Substitutions in a minibinder against a bacterial VOC domain-containing protein

The target was a VOC domain-containing protein from bacteria, with this sequence: MKINFKRIDHIQICIPENKEDEAKRFYIDTLGLREIPKPDYLKVNGGFWLEIADIQLHIGVEKDVAVSKRHPAFEIDQLLAVKEYLISKRISIKEDKPIPGFERFSLYDPFGNRIELLERMTK

The starting binder was: GLTIFEKARKYAKELVELKKKGEPFSGSEEYQEAKRKAMSALNAAMQQAGDDEELYKKINKMMNMMMDDDDDDEETLEYFEKELDEIFSQ

Computed backbone of the complex, before any changes:
Amino acid sequence: MKINFKRIDHIQICIPENKEDEAKRFYIDTLGLREIPKPDYLKVNGGFWLEIADIQLHIGVEKDVAVSKRHPAFEIDQLLAVKEYLISKRISIKEDKPIPGFERFSLYDPFGNRIELLERMTK
Amino acid sequence: GLTIFEKARKYAKELVELKKKGEPFSGSEEYQEAKRKAMSALNAAMQQAGDDEELYKKINKMMNMMMDDDDDDEETLEYFEKELDEIFSQ
Repeated sequence: MKINFKRIDHIQICIPENKEDEAKRFYIDTLGLREIPKPDYLKVNGGFWLEIADIQLHIGVEKDVAVSKRHPAFEIDQLLAVKEYLISKRISIKEDKPIPGFERFSLYDPFGNRIELLERMTK
Repeated sequence: GLTIFEKARKYAKELVELKKKGEPFSGSEEYQEAKRKAMSALNAAMQQAGDDEELYKKINKMMNMMMDDDDDDEETLEYFEKELDEIFSQ
């Protein structure tokens, strides 16, 4: 049997309990993501849902968020301008080792979640 | 209470002490808690840096190096201790 993977539907990033307001200041106010409705029966689990590009980003809640190198990567435009913007907001930036054909860097959200941003270099 | 910079120094140094003991990253809740505390305090210190871009850059570099468990040799740990004192003692 060969599984036919179609697309990524969503990614989940977890935050500590009772930190939704701080997370919204980061993901909505600083990163500019748009909140989308979460089904009522799931609201008891805390957290909130966002739109990112053509998929969803689910902010989940867990008791002890691990600090590790695990991370998603998102392709964006205007990488240098975005980096300068995030630095101006004093967001933690990690310079990543280069990948041929791309510029990239990572950032950390307030809870230690690593997020990589990259841009494909055109000639 | 402690100021934001005093907390950053304290919790970052506590993480360095646990790194010196060789605690496995995945096998110790004490190490994970120390990492969360240091990360939170260093993030707050970067926010407190405001217009001081040089202070922000120093704290950010320190945090990135401390969160990377793969390179914690003796020279790196000694660098952390010295740099934490220089960054947060001024």

All structures and binding effects described here were computed, not measured.

Trial 1 changed the binder's D to Y at position 52, Y to Q at position 56 and N to V at position 60. D52, in a loop, had only grazed target R90. In helix 3, Y56 had rested against target I87 and R90 and hydrogen-bonded to the I91 backbone, while N60 had hydrogen-bonded to target S92 and the I93 backbone. The variant came out far behind in the prediction, leaving the starting design as the running best. It had no reliable placement on the target, plausibly because packing and hydrogen bonds were disturbed together.

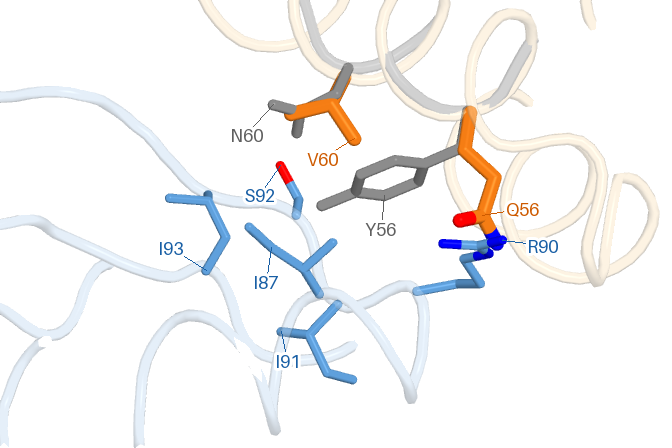
Y to Q at position 56 and N to V at position 60, laid onto the earlier pose, with old side chains gray, new ones orange and target I87 and R90 to I93 blue. Only one of the repeated predictions is pictured each time, with dashes for its possible hydrogen bonds; the text follows the consensus of the predictions, so the two can differ.

Trial 2 changed M to L at position 46 and D to K at position 71. M46, in helix 2, had lain against target S92, and loop residue D71 had no lasting contact. The modelled interaction got stronger, and both substitutions entered the running best. L46 touched target R90 as well as S92, while K71 stayed free. Elsewhere, binder Q32 gained a hydrogen bond to the target V67 backbone, binder N43 met target P110 and binder E53 formed a salt bridge with target R90, though binder M63 left target Y108. Branched leucine may have fitted this surface better, but neither substitution was tested alone.

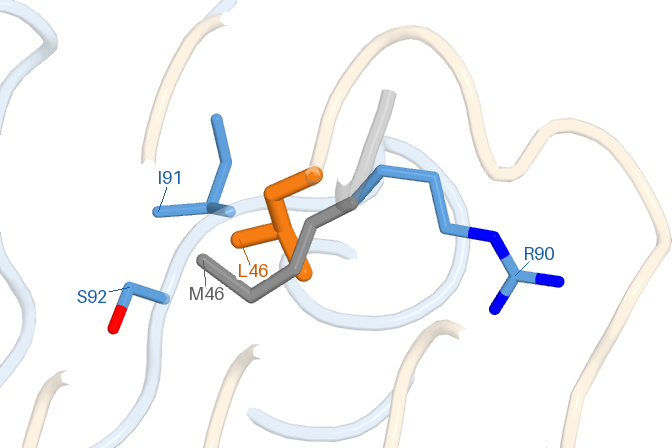
M to L at position 46, with target R90, I91 and S92.

Trial 3 changed R to L at position 36 and Y to I at position 56. R36, in helix 2, had touched target V65 and formed a salt bridge with target D64, while Y56 had engaged target I87, R90 and I91. The predicted effect was strongly negative, and neither substitution was kept. No dependable complex emerged. Leucine cannot pair with a charge, and isoleucine lacks tyrosine's ring and hydroxyl, so either could have been responsible.

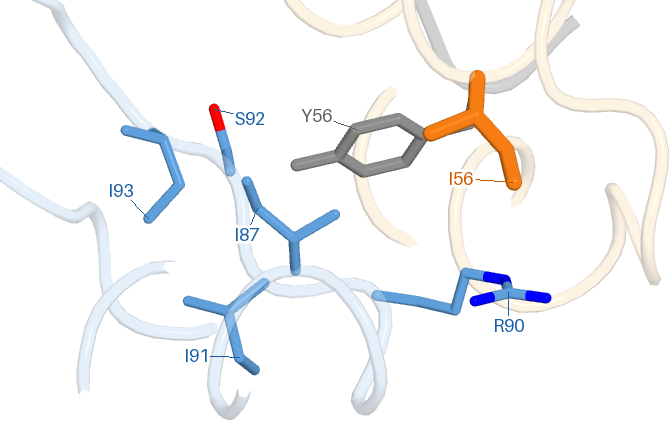
Y to I at position 56, with target I87 and R90 to I93.

Trial 4 changed only Y to H at position 56, replacing the ring that lay against target I87 and R90. The variant was expected to be a much weaker binder and was dropped. Its position on the target was uncertain. This isolated the importance of Y56 and suggested that a smaller, more polar ring could not reproduce its packing and its reach to the target I91 backbone.

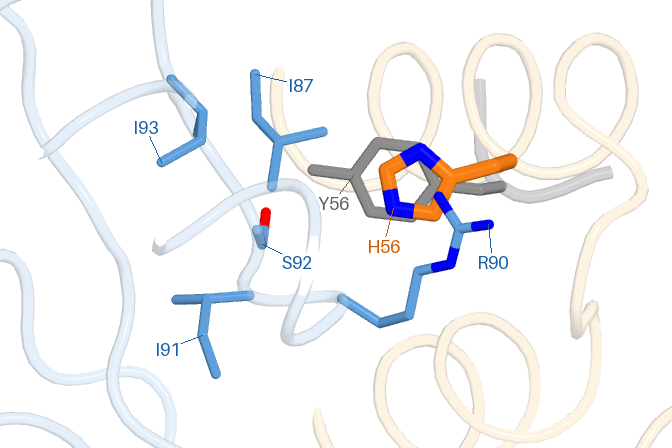
Y to H at position 56, with target I87 and R90 to I93.

Trial 5 combined Y to H at position 56 with N to S at position 64. N64, further along helix 3, had hydrogen-bonded to the target I93 backbone and touched target K94. The pair fell far behind in the prediction, and the running best stood. Again no binding mode could be trusted. Since the histidine alone had been enough for that, the result said little about serine except that it offered no rescue.

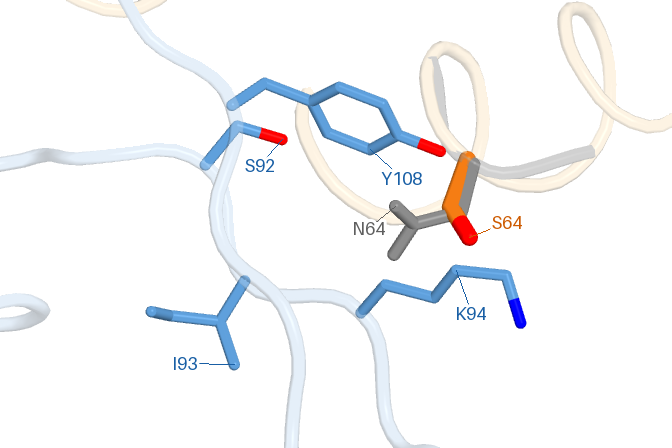
N to S at position 64, laid onto the earlier pose, with target S92, I93, K94 and Y108.

Trial 6 changed R to M at position 36, L to Y at position 46 and D to S at position 52. R36 had paired with target D64, L46 had sat against target R90 and S92, and D52 had brushed that same arginine. The modelled interaction got much weaker, and the set was discarded. With no credible arrangement to inspect, the lost charge at 36 and the added bulk at 46 remained only possible causes.

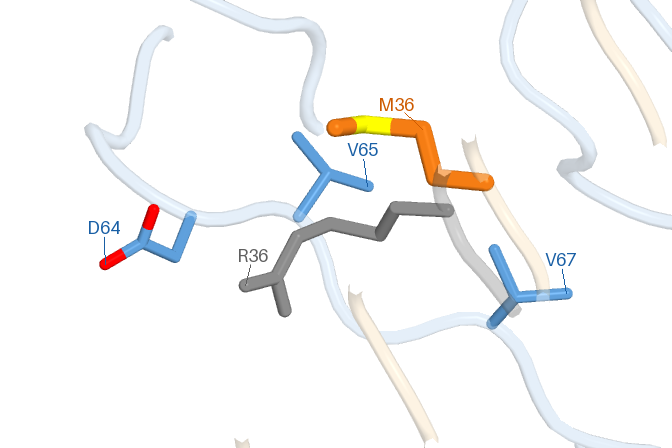
R to M at position 36, with target D64, V65 and V67.

Trial 7 changed N to F at position 43 in helix 2, where the asparagine had touched target P110. The variant came out ahead in the prediction and became the running best. F43 lay against both D109 and P110 of the target, and binder Q47 gained a hydrogen bond to the target K89 backbone. The gain belonged to this single substitution, probably because an aromatic ring covers proline and its surroundings better than a small amide does.

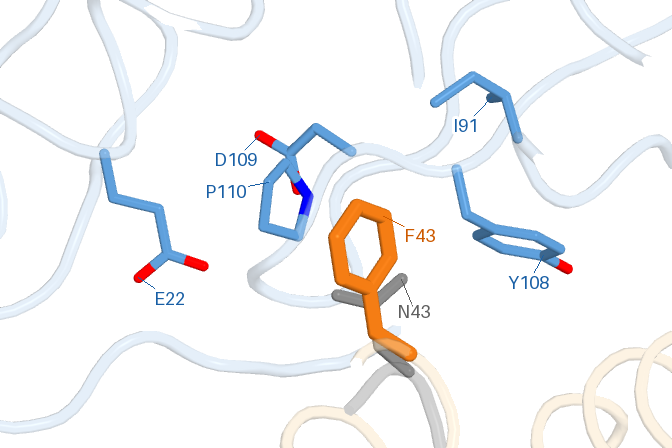
N to F at position 43, with target E22, I91, Y108, D109 and P110.

Trial 8 changed Y to R at position 56, where tyrosine still contacted target I87, R90 and the I91 backbone. The predicted effect was large and negative, so tyrosine stayed. The variant found no well-defined place on the target. Arginine is long and can donate hydrogen bonds, but it probably made a poor substitute for a ring and would have put positive charge beside target R90.

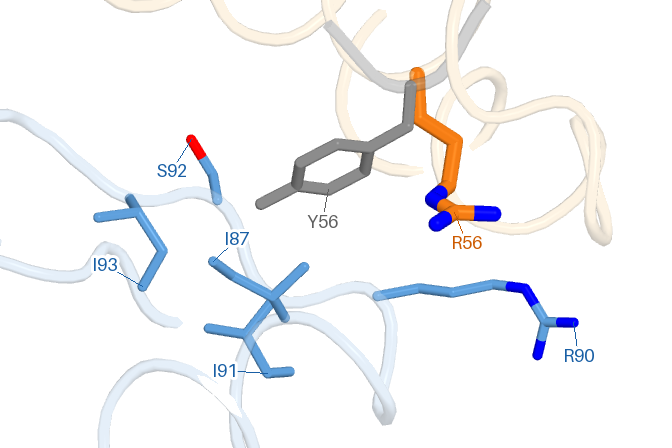
Y to R at position 56, with target I87 and R90 to I93.

Trial 9 changed E to K at position 29 and D to N at position 73. E29, in helix 2, had held its negative charge near target D64, while loop residue D73 had no regular partner on the target. This design was expected to be a stronger binder, and both substitutions were carried forward. K29 formed a salt bridge with target D64, binder R36 gave up its contact with that residue, and N73 remained unengaged. Turning repulsion into attraction was the likeliest explanation, although the lysine was not tested separately.

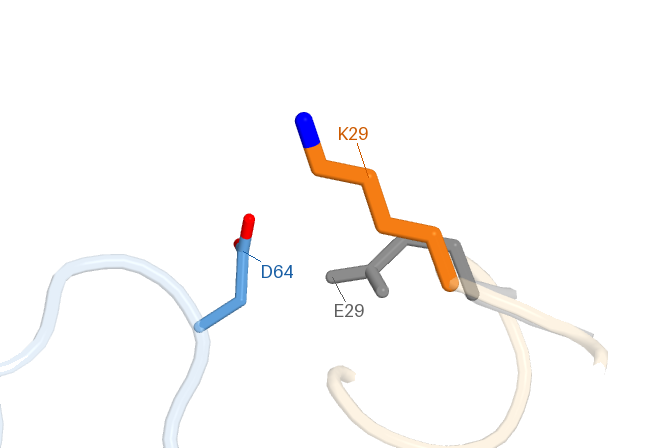
E to K at position 29, with target D64.

Trial 10 changed R to Y at position 36, L to E at position 46 and E to R at position 53. R36 had by then settled against target V67, L46 had touched target R90 and S92, and E53 in helix 3 had paired with target R90. The variant landed far behind in the prediction and was set aside. Its contacts could not be assigned reliably. Reversing the charge at 53 and placing a carboxylate at a packing position may both have hurt.

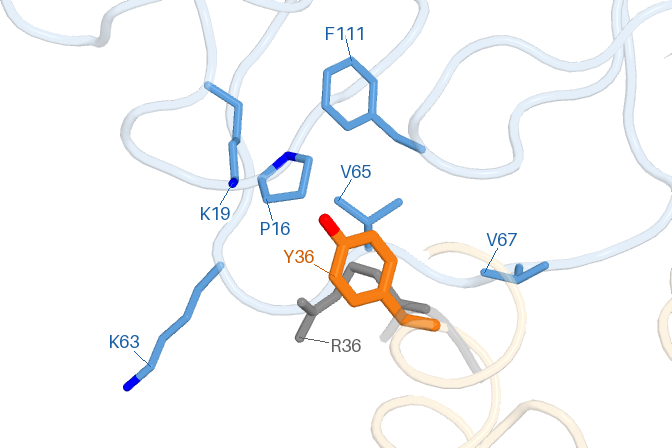
R to Y at position 36, with target P16, K19, K63, V65, V67 and F111.

Trial 11 changed L to F at position 46 and M to V at position 63 in helix 3. Both old residues had touched target S92, and L46 had also reached target R90. The modelled interaction became much weaker, leaving the running best unchanged. F46 kept only target S92, and V63 touched target Y108 instead. Binder F43 shifted from target I91 to S92 and Y108, and binder Q47 lost its hydrogen bond to the target R90 backbone. The altered shapes seemed to loosen the fit around target R90, though their effects could not be separated.

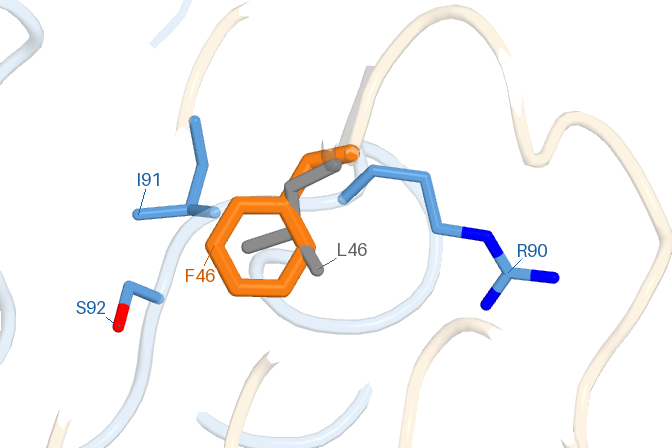
L to F at position 46, with target R90, I91 and S92.

Trial 12 changed F to D at position 43, L to Q at position 46 and D to N at position 70. F43 had covered target I91, D109 and P110, L46 had met target R90 and S92, and loop residue D70 had no persistent contact. A much weaker binder was expected, and none of the three was retained. No convincing complex was modelled, perhaps because two hydrophobic contact residues had turned polar, one bringing negative charge near target D109.

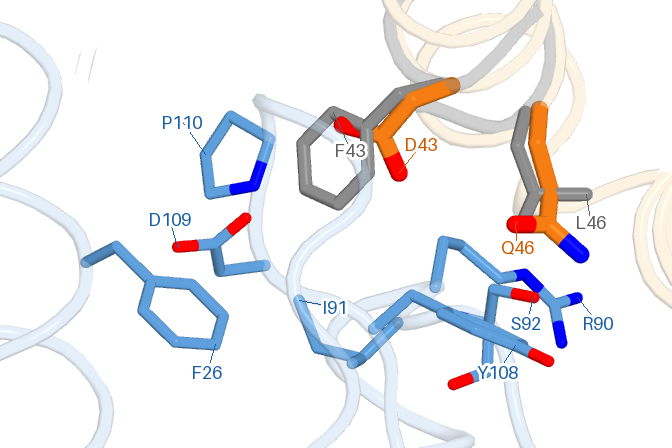
F to D at position 43 and L to Q at position 46, laid onto the earlier pose, with target F26, R90 to S92 and Y108 to P110.

Trial 13 changed G to A at position 50 and N to F at position 60. The loop backbone at G50 had hydrogen-bonded to target R90, and N60 to target S92 and the I93 backbone. The predicted effect was sharply negative, and both were rejected. The binding geometry was left unresolved. Phenylalanine cannot make the amide's hydrogen bonds, and alanine might also have strained the loop.

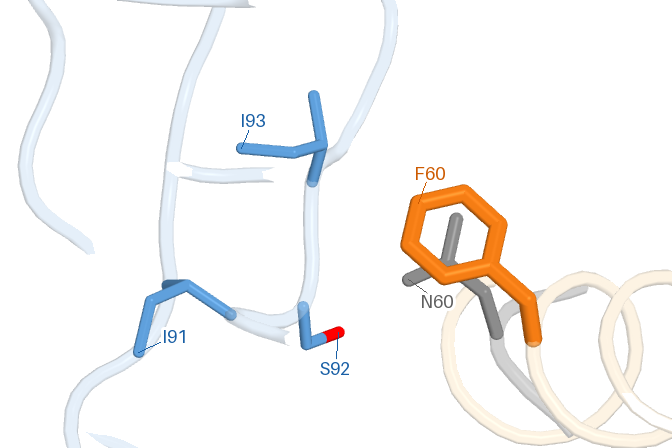
N to F at position 60, with target I91, S92 and I93.

Trial 14 changed R to Y at position 9 in helix 1, where the arginine had no sustained contact with the target. The variant came out about level in the prediction, and the running best kept R9. Tyrosine made no regular contact either, consistent with a position outside the interface.

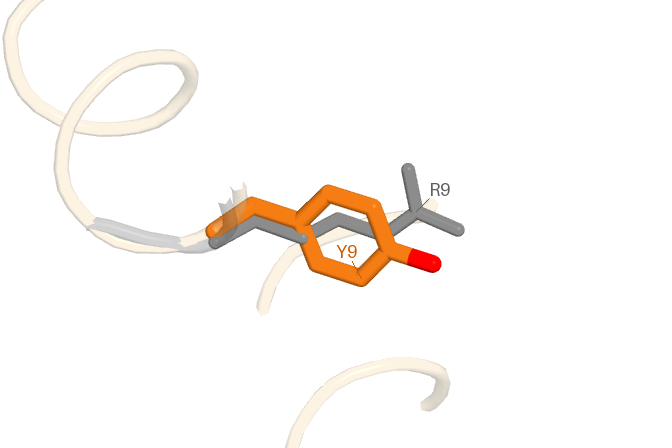
R to Y at position 9, with no target residue close enough to draw.

Trial 15 changed L to M at position 18 in helix 1, M to I at position 66 in helix 3 and S to G at position 89 near the binder's end. None of the old residues had consistently touched the target. The predicted effect was positive, and all three joined the running best. The new residues also stayed off the target, but binder M39 regained contacts with target Y108 and G112 that it had made in the starting design. An indirect adjustment of the helices was possible, but the contacts did not explain which substitution helped.

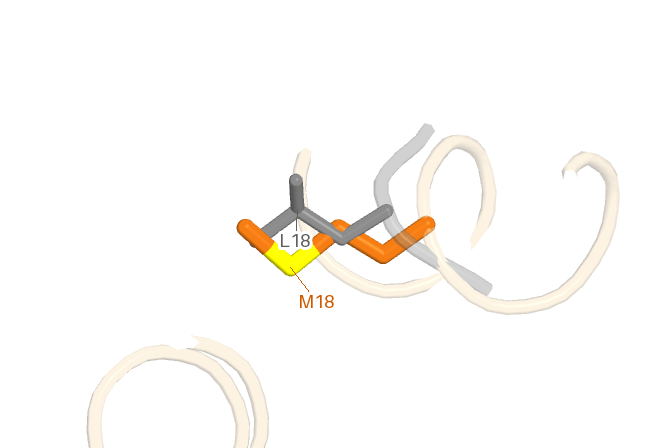
L to M at position 18, with no target residue near enough to show.

Trial 16 changed E to Q at position 53 and Y to F at position 56. E53 had formed a salt bridge with target R90, and Y56 had touched target I87 and R90 while hydrogen-bonding to the I91 backbone. The modelled interaction got weaker, and the pair was not adopted. Q53 scarcely reached target R90, while F56 lay against target I87, R90 and I91 without the hydrogen bond. A six-membered ring apparently preserved the binding mode, and the cost could have come from either lost polar interaction.

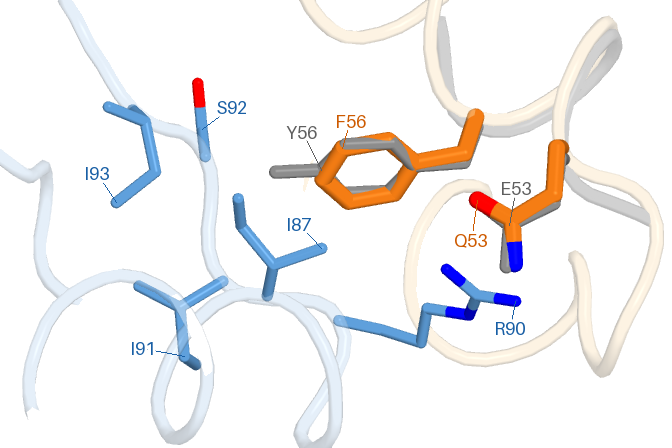
Y to F at position 56 and E to Q at position 53, with target I87 and R90 to I93.

The best design overall came from trial 15, carried the substitutions of trials 2, 7, 9 and 15, and was expected to be a much stronger binder than the start, with a confidently predicted interface. Its sequence was: GLTIFEKARKYAKELVEMKKKGEPFSGSKEYQEAKRKAMSALFAALQQAGDDEELYKKINKMMNMIMDDDKDNEETLEYFEKELDEIFGQ

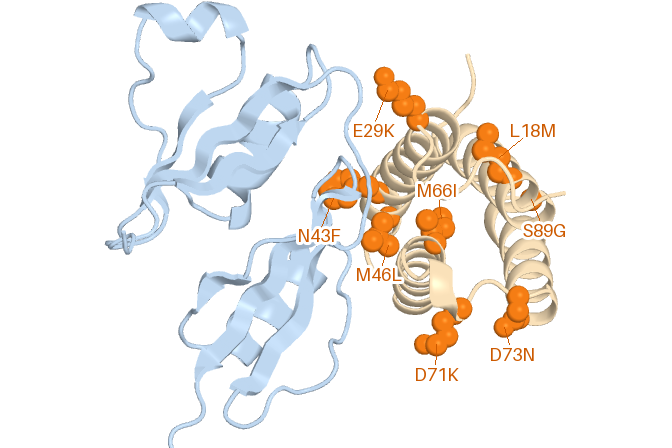
The whole final complex, with the target pale blue, the binder pale orange and side chains that differ from the start as orange spheres.

The predictions favored a binder whose helices 2 and 3 covered the target from I87 to K94 and from Y108 to G112. Packing came from tyrosine at binder position 56, with both its ring and its hydrogen bond, from leucine at 46 and methionine at 39, and from phenylalanine at 43, which ended against target F26, I91, D109 and P110. Around these, the favored designs kept the amides of binder Q47, N60 and N64 bonded to the target backbone, and binder G50 bonded to target R90. They also matched charges, with binder K29 facing target D64 and binder E53 facing target R90.

The clearest thing to avoid in the predictions was replacing binder Y56 with histidine or arginine. Aromatic or polar residues at binder position 46, aspartate at 43, hydrophobic residues at 60, and loss of the arginine at 36 or the acid at 53 also appeared in designs predicted to bind more weakly, but always alongside other substitutions, so those cautions were less certain.